Client: The target is a DUF6881 domain-containing protein from Thermoactinomycetaceae, possibly just one domain of it: MAKEIATFTYVSVDWIHSHPDEPYKFFCELDSQRYETRKLVFYKNEAVGYASEHVEHLDFLSPEPYPDDLQYIFDQSNDYEVFVGTEIGKEVFELLWDRYVK

The starting nanobody, numbered sequentially along its chain, is: QVQLVESGGGSVQAGGSLRLSCAASGKTDDVKAFGWFRQAPGKEREGVAALRKVFGRIYYADSVKGRFTVSLDNAKNTVYLQMNSLKPEDTALYYCAALKYPPSSFLRPDSVDYWGQGTQVTVSA

Here is the predicted structure of the unmutated complex.
């Protein structure tokens, strides 16, 4: 039997804060249970981290699923930091993955 | 207003594994991150691992990377620390921590809002 094609959702998260050591942007591939399967992480010092089942560089896959409602991500904001989540296309994620991983 | 109860400590020989648990109760809605810290006799309390609840950011001390894994069960409000390939230098009292305002580094004791009582881990050579 042919293997069932996995369904993925792609999101980006902007993280606006004054912390010098934390990332400012994530791009994430999520499985049907909204667990990260691949991600790219952009740091303020221009470093790019990435992670998947097979590779880890400067970051790790989250053990926690993402909420279905991107408004929930924004609602985690406070006086010190703002989070903005956006659904993106697979093609955007693949372009970035191909550029930075290798 | 948040209570943290650790369990799972004990004695093990070097190379062994232990799994620590920390059950959180009370007004946990404002908790944005959980962490594990440890304190060996005569030493300062140090960060071991931390996890942000929503974006899954995970932080490890260099001394435990690749050996320890932090995780969260949201349904049970329970955070875990899986400790593999244990070494005698991992011997310490391990504390669960909860943070309302996690800083750029979760591995600082002065950023912790709630502490657990601690659970002892002893690793013999």
């Amino acid at each position: 039997m042919a293997k069932e094609i996995a369904t993925f959702t792609y999101v980006s998260v902007d993280w606006i804060h004054s912390h010098p050591d934390e990332p400012y942007k994530f791009f994430c591939e999520l499985d049907s249970q909204r667990y990260e399967t691949r991600k790219l992480v952009f740091y303020k010092n221009e470093a790019v981290g990435y992670a998947s089942e097979h590779v880890e560089h400067l970051d790790f896959l989250s053990p926690e699923p993402y909420p279905d409602d991107l408004q929930y991500i924004f609602d985690q904001s406070n006086d010190y930091e703002v989070f903005v989540g956006t659904e993106i296309g697979k093609e955007v994620f693949e372009l970035l993955w191909d550029r930075y991983v290798k | 207003q948040v209570q943290l109860v650790e369990s799972g400590g004990g004695s093990v020989q070097a190379g062994g594994s232990l799994r620590l648990s920390c059950a959180a109760s009370g007004k946990t809605d404002d908790v944005k991150a959980f962490g594990w810290f440890r304190q060996a006799p005569g030493k300062e309390r140090e960060g071991v691992a931390a996890l942000r609840k929503v974006f899954g950011r995970i932080y490890y001390a260099d001394s435990v990377k690749g050996r320890f894994t932090v995780s969260l069960d949201n349904a049970k409000n329970t955070v875990y620390l899986q400790m593999n390939s244990l070494k005698p230098e991992d011997t310490a009292l391990y504390y669960c921590a909860a943070l309302k305002y996690p800083p750029s580094s979760f591995l600082r004791p002065d950023s912790v809002d709630y502490w657990g009582q601690g659970t002892q881990v002893t690793v013999s050579a």

Consultant: Every structure and change in binding here comes from computation, not measurement.

Client: Is the nanobody's p.Arg52Leu variant an improvement over the starting design?

Consultant: No, it's a predicted step backward. Arg52, in CDR2, lies against target Trp15 and forms a salt bridge with target Glu81. Leucine cannot pair with that acid, which may matter in this setting, but its placement is too uncertain to say. The starting design remains our template.

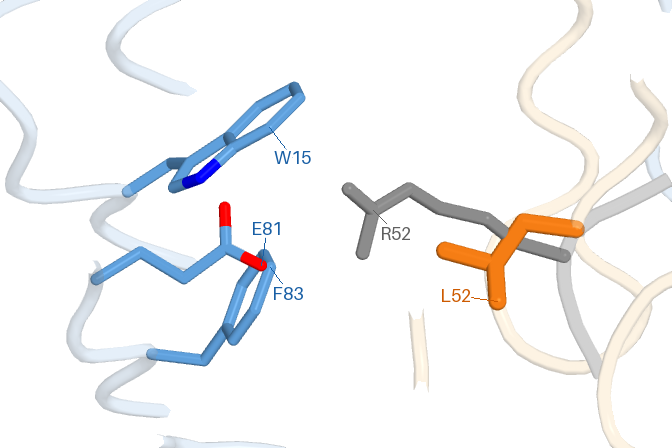
Close-up of p.Arg52Leu near target Trp15, Glu81 and Phe83, with the old side chain gray, the new one orange and target residues blue. The close-ups each come from a single predicted structure, whose polar contacts are dashed; the text follows the consensus of the predictions, so the two can differ.

Client: If we make p.Phe55Ile + p.Arg57Tyr, do we lose affinity?

Consultant: No, we're predicted to gain it. In CDR2, Phe55 meets target Val13, Ile73 and Phe83; isoleucine instead meets Trp15, Phe26 and Phe83, and its backbone hydrogen-bonds to target Tyr66. Tyr57 keeps arginine's contacts with target Trp15, Pro23 and Phe26, giving up a salt bridge to Asp59 but removing a positive charge near Lys39. Uncharged side chains plausibly suit this hydrophobic patch, though neither mutation can take sole credit. Both enter the template.

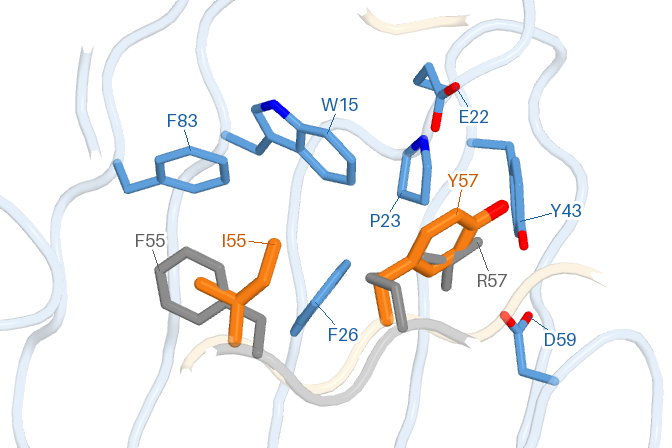
Close-up of p.Phe55Ile + p.Arg57Tyr with target Trp15, Pro23, Phe26, Asp59 and Phe83.

Client: Is p.Lys32Phe + p.Gly56Arg + p.Ile58Val an upgrade?

Consultant: No, a large predicted downgrade, with no reliable binding arrangement. In the template, CDR1's Lys32 only grazes the target, Gly56's backbone hydrogen-bonds to target Lys39, and Ile58 rests against target Phe60 and Pro63. Arginine could bring unwelcome bulk and charge near that lysine, but the mutations can't be separated. We keep the template.

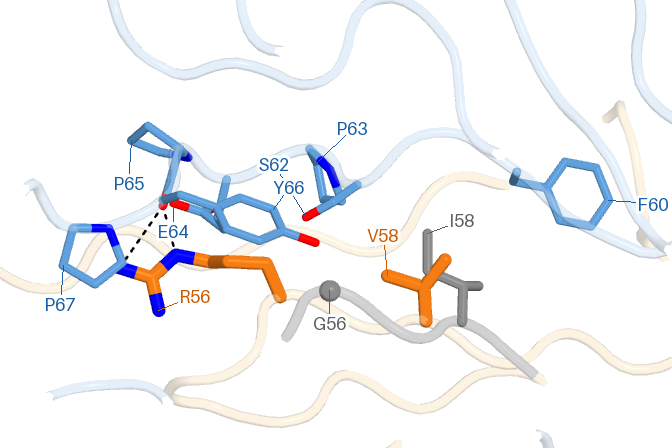
Close-up of p.Gly56Arg + p.Ile58Val with target Phe60, Ser62, Pro63 and Glu64.

Client: Is binding preserved in the p.Ile58Pro variant?

Consultant: No, predicted binding is sharply reduced, and the nanobody has no dependable placement. Proline removes the branched side chain touching target Phe60 and Pro63 and restricts the backbone, which this version of CDR2 may not accommodate. We set it aside.

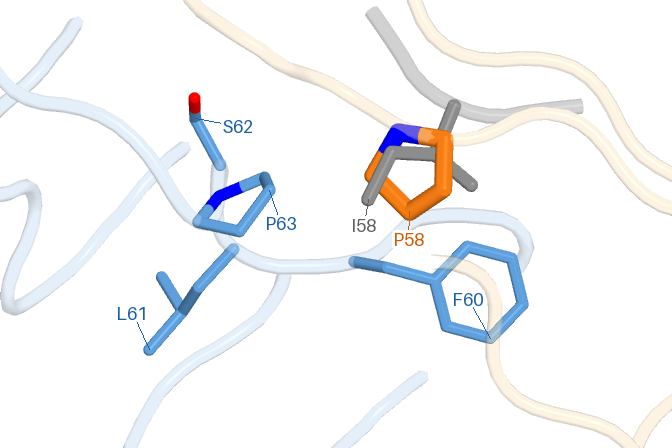
Close-up of p.Ile58Pro, laid onto the template's pose, with target Phe60, Leu61, Ser62 and Pro63.

Client: Tell me what p.Arg52Leu + p.Ile58Pro + p.Pro103Ala does to affinity.

Consultant: It raises predicted affinity, although the first two each lost ground alone. Leu52 keeps target Trp15 but gives up Phe83 and the Glu81 salt bridge. Pro58 merely skims target Phe60 and Pro63, and CDR3's Ala103 brushes target His19, where proline had no steady contact.

The nanobody also shifts: its Val54 gains target Phe83 while leaving Pro67 and Tyr72, and its Ile55 trades target Trp15 for Val13 and gains a backbone hydrogen bond to Ser62. The new seating may explain why the combination works. All three join the template.

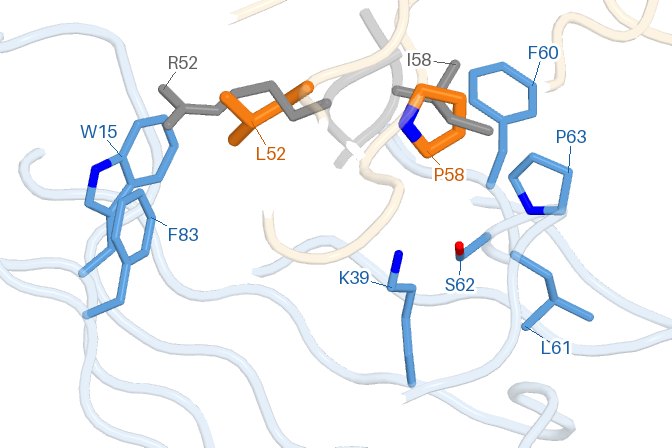
Close-up of p.Arg52Leu + p.Ile58Pro with target Trp15, Phe60, Pro63 and Phe83.

Client: Comment on whether p.Lys32Asn + p.Val54Pro + p.Phe106Trp favours or disfavours binding.

Consultant: It strongly disfavours predicted binding, leaving no trustworthy complex. Lys32 and CDR3's Phe106 make little contact in the template, whereas Val54 nestles against target Ile73, Gln76 and Phe83. Proline there might distort CDR2, though the other mutations could contribute. None is kept.

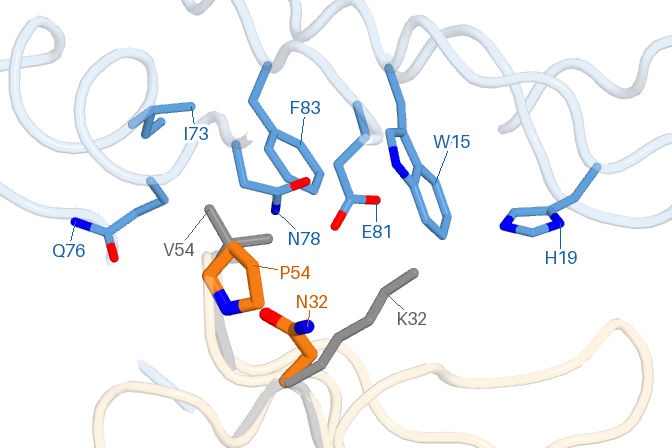
Close-up of p.Val54Pro + p.Lys32Asn, laid onto the template's pose, with target Ile73, Gln76, Glu81 and Phe83.

Client: Does p.Gly56Asn + p.Ser104Asn improve on the template?

Consultant: No, the prediction is a step backward. Asn56 keeps glycine's backbone hydrogen bond to target Ser62, touches Glu64 and bonds to Pro65's backbone. In CDR3, Asn104 stays against target His19 and adds a backbone hydrogen bond to it. Those gains don't explain the decline, but the nanobody's Ile55 loses its bond to target Ser62, perhaps reflecting a disturbed loop. The template stands.

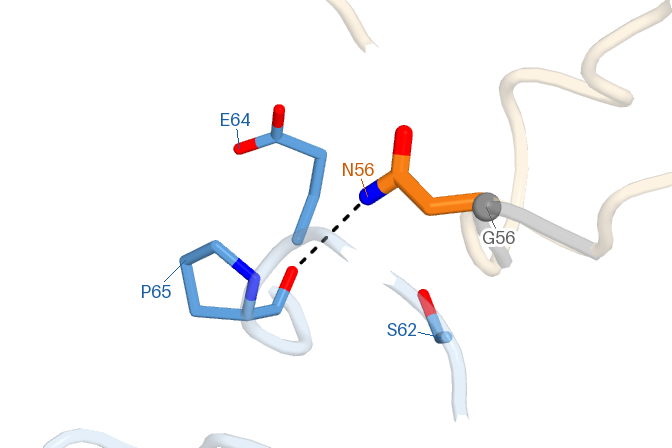
Close-up of p.Gly56Asn with target Ser62, Glu64 and Pro65.

Client: Would p.Ile55Asn cost us affinity?

Consultant: Yes, predicted affinity falls steeply, and no convincing fit emerges. Ile55 sits among target Val13, Phe26, Tyr66 and Ile73. Asparagine is similar in size but polar, and burying its amide in such a greasy pocket is probably costly. Isoleucine stays.

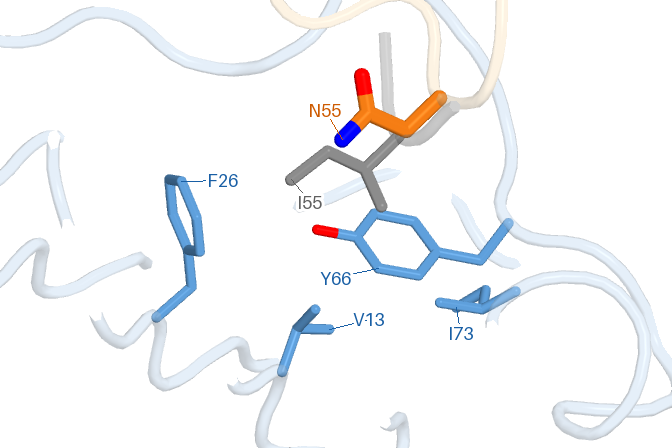
Close-up of p.Ile55Asn, laid onto the template's pose, with target Val13, Phe26, Tyr66 and Ile73.

Client: Would p.Tyr57Arg + p.Ser105Thr be an upgrade?

Consultant: No, a predicted downgrade. Tyr57 lies against target Pro23 and Phe26 and hydrogen-bonds to Tyr43 and Asp59. Arginine keeps much of that and forms salt bridges with target Glu22 and Asp59, but puts positive charge near Lys39 again. The nanobody's Ile55 also gains target Phe83 while losing Val13, Tyr66 and the Ser62 bond. Position 105, in CDR3, hardly engages either way. Repulsion and altered packing may outweigh the salt bridges, so we keep neither mutation.

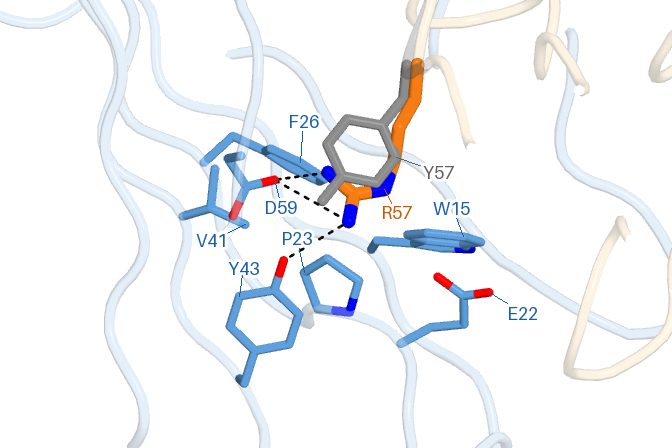
Close-up of p.Tyr57Arg with target Glu22, Pro23, Phe26, Tyr43 and Asp59.

Client: Does binding survive p.Leu52Glu + p.Ile55Phe + p.Pro58Tyr?

Consultant: No, it's greatly reduced in the prediction, with no settled arrangement. Glutamate replaces a hydrophobic contact on target Trp15 with a charge, phenylalanine may crowd Ile55's pocket in this seating, and tyrosine adds bulk where Pro58 only skims the target. Any could be responsible, and the template is unchanged.

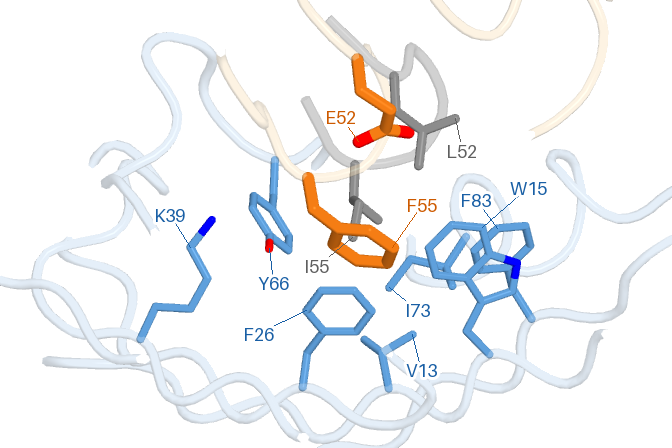
Close-up of p.Ile55Phe + p.Leu52Glu with target Val13, Trp15, Phe26, Tyr66 and Ile73.

Client: What does p.Lys32Arg do to affinity?

Consultant: It raises it, by prediction. Lys32 has no steady partner, whereas arginine forms a salt bridge with target Glu81, the acid once paired with the nanobody's Arg52. Its longer reach and broad charged tip probably make the difference, even though the nanobody's Ser104 loosens its contact with target His19. This becomes the template.

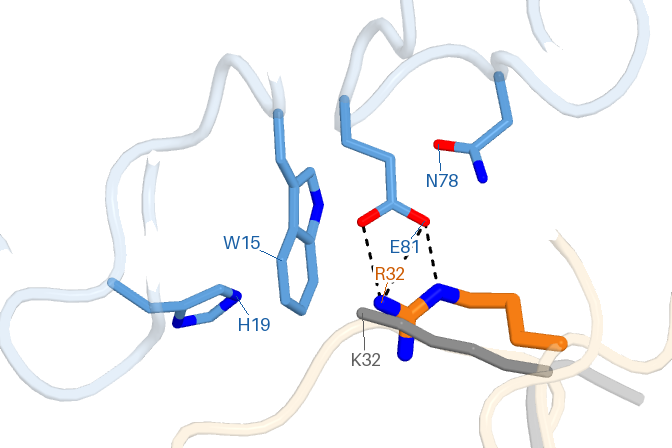
Close-up of p.Lys32Arg with target Trp15, His19, Asn78 and Glu81.

Client: Does p.Gly56Ser + p.Ser104Gly favour or disfavour binding?

Consultant: It heavily disfavours it in the model. Ser56 retains the backbone bond to target Ser62 and adds contact with Glu64, while position 104 only brushes target His19 and Glu22, before and after. The contacts don't explain the drop; CDR2 may need glycine's backbone freedom at 56. Neither is carried forward.

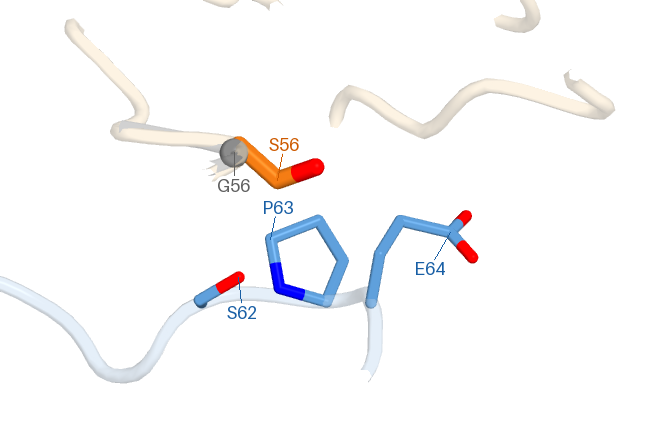
Close-up of p.Gly56Ser with target Ser62, Pro63 and Glu64.

Client: Is p.Val54Ala + p.Gly56Leu better than the template?

Consultant: No, it's a long step backward in predicted binding. Alanine keeps target Gln76 and Phe83 but no longer reaches Ile73. Leu56 holds the bond to target Ser62 and touches Glu64, yet neighbouring Ile55 loses target Tyr66, Ile73 and its own Ser62 bond. The loop's hydrophobic grip seems to loosen, through either mutation or both. We keep the template.

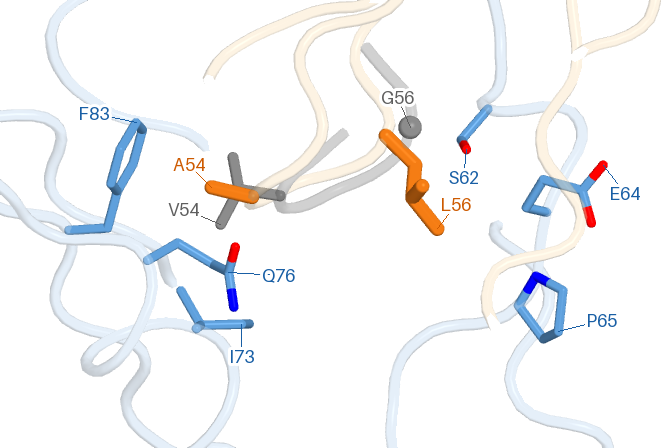
Close-up of p.Val54Ala + p.Gly56Leu with target Ser62, Glu64, Ile73, Gln76 and Phe83.

Client: If we make p.Leu52Trp, does affinity suffer?

Consultant: Yes, predicted affinity falls a long way. Leu52 touches target Trp15 and Phe83 in this template; tryptophan keeps only Trp15. The nanobody's Val54 and Ile55 both lose target Ile73, and its framework Ser71 loses target Pro63. The large ring probably props the interface apart, so leucine stays.

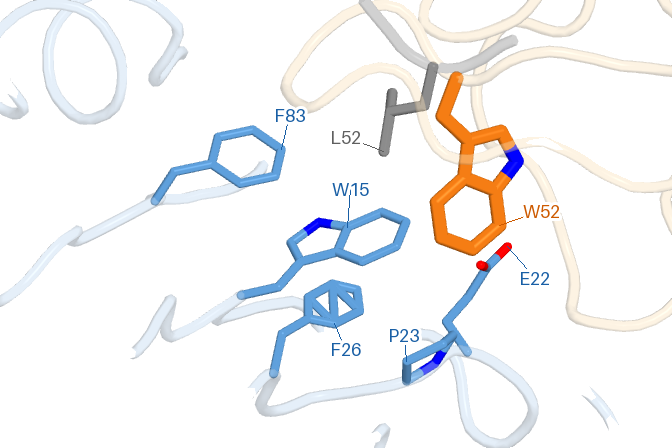
Close-up of p.Leu52Trp with target Trp15, Phe26 and Phe83.

Client: Is p.Ile55Thr + p.Tyr57Arg an upgrade?

Consultant: No, a severe predicted downgrade, without a credible docking position. Threonine puts a hydroxyl into Ile55's hydrophobic pocket, and arginine removes the ring lying against target Pro23, Phe26 and Val41. Both echo earlier losses, though their shares are unknown. Neither is kept.

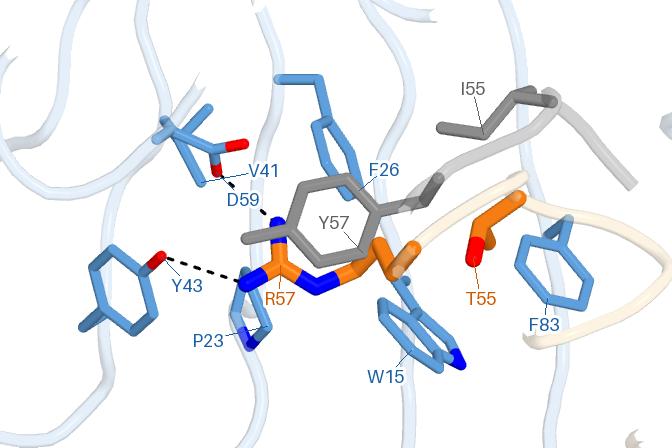
Close-up of p.Tyr57Arg + p.Ile55Thr with target Pro23, Phe26, Val41, Asp59 and Phe83.

Client: Is binding preserved with p.Gly56Ser + p.Pro102Ala + p.Asp110Ser?

Consultant: No, it's predicted to be reduced. Ser56 again keeps the bond to target Ser62 and touches Glu64. In CDR3, Pro102 rests against target Tyr80, which alanine only grazes, and position 110 has no steady contact either way. Losing the proline's contact or the glycine's flexibility could account for it. The template stays.

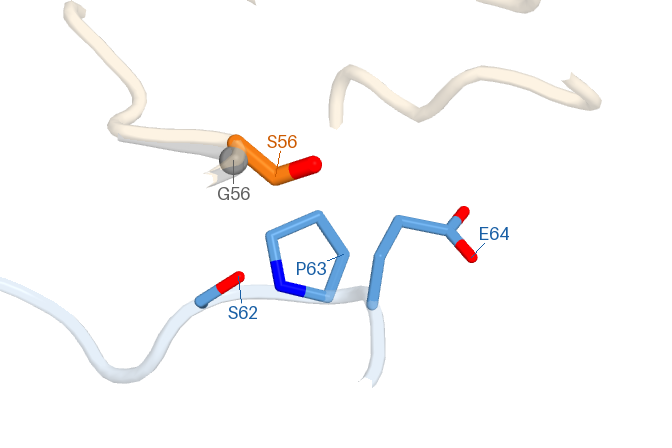
Close-up of p.Gly56Ser with target Ser62, Pro63 and Glu64.

Client: Which design comes out best overall?

Consultant: The one carrying p.Lys32Arg + p.Arg52Leu + p.Phe55Ile + p.Arg57Tyr + p.Ile58Pro + p.Pro103Ala. It is predicted to bind far better than the start, with a confidently modelled interface: QVQLVESGGGSVQAGGSLRLSCAASGKTDDVRAFGWFRQAPGKEREGVAALLKVIGYPYYADSVKGRFTVSLDNAKNTVYLQMNSLKPEDTALYYCAALKYPASSFLRPDSVDYWGQGTQVTVSA

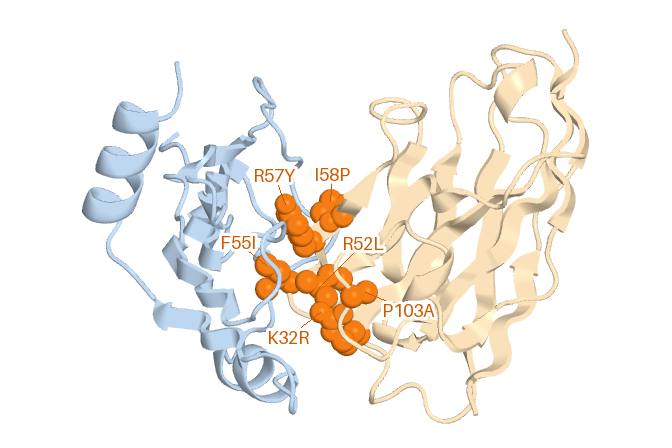
The whole final complex, with the target pale blue, the nanobody pale orange and side chains that differ from the start as orange spheres.

Client: So what does this target want from a binder?

Consultant: The predictions favour a snug, mostly hydrophobic CDR2: leucine at 52 against target Trp15 and Phe83, valine at 54 against target Ile73, Gln76 and Phe83, and isoleucine at 55 among target Val13, Phe26, Tyr66 and Ile73. Tyrosine at 57 supplies both a ring for target Pro23 and Phe26 and hydrogen bonding to Tyr43 and Asp59. Glycine looks safest at 56, since every variant replacing it fared worse, though always with other mutations present.

Around that core, they favour arginine at 32 to pair with target Glu81. The best design also keeps Pro102 against target Tyr80, Phe106 against target Trp15 and Glu22, and framework contacts with target Phe60, Pro63 and Glu64.

They argue against polar side chains at 55, tryptophan at 52 and, less directly, positive charge at 57 near target Lys39. Extra hydrogen bonds or salt bridges are no guarantee when neighbouring contacts slip. And Leu52 and Pro58 are favoured only as part of a combination that includes Ala103, so judge each mutation in the loop it will actually occupy.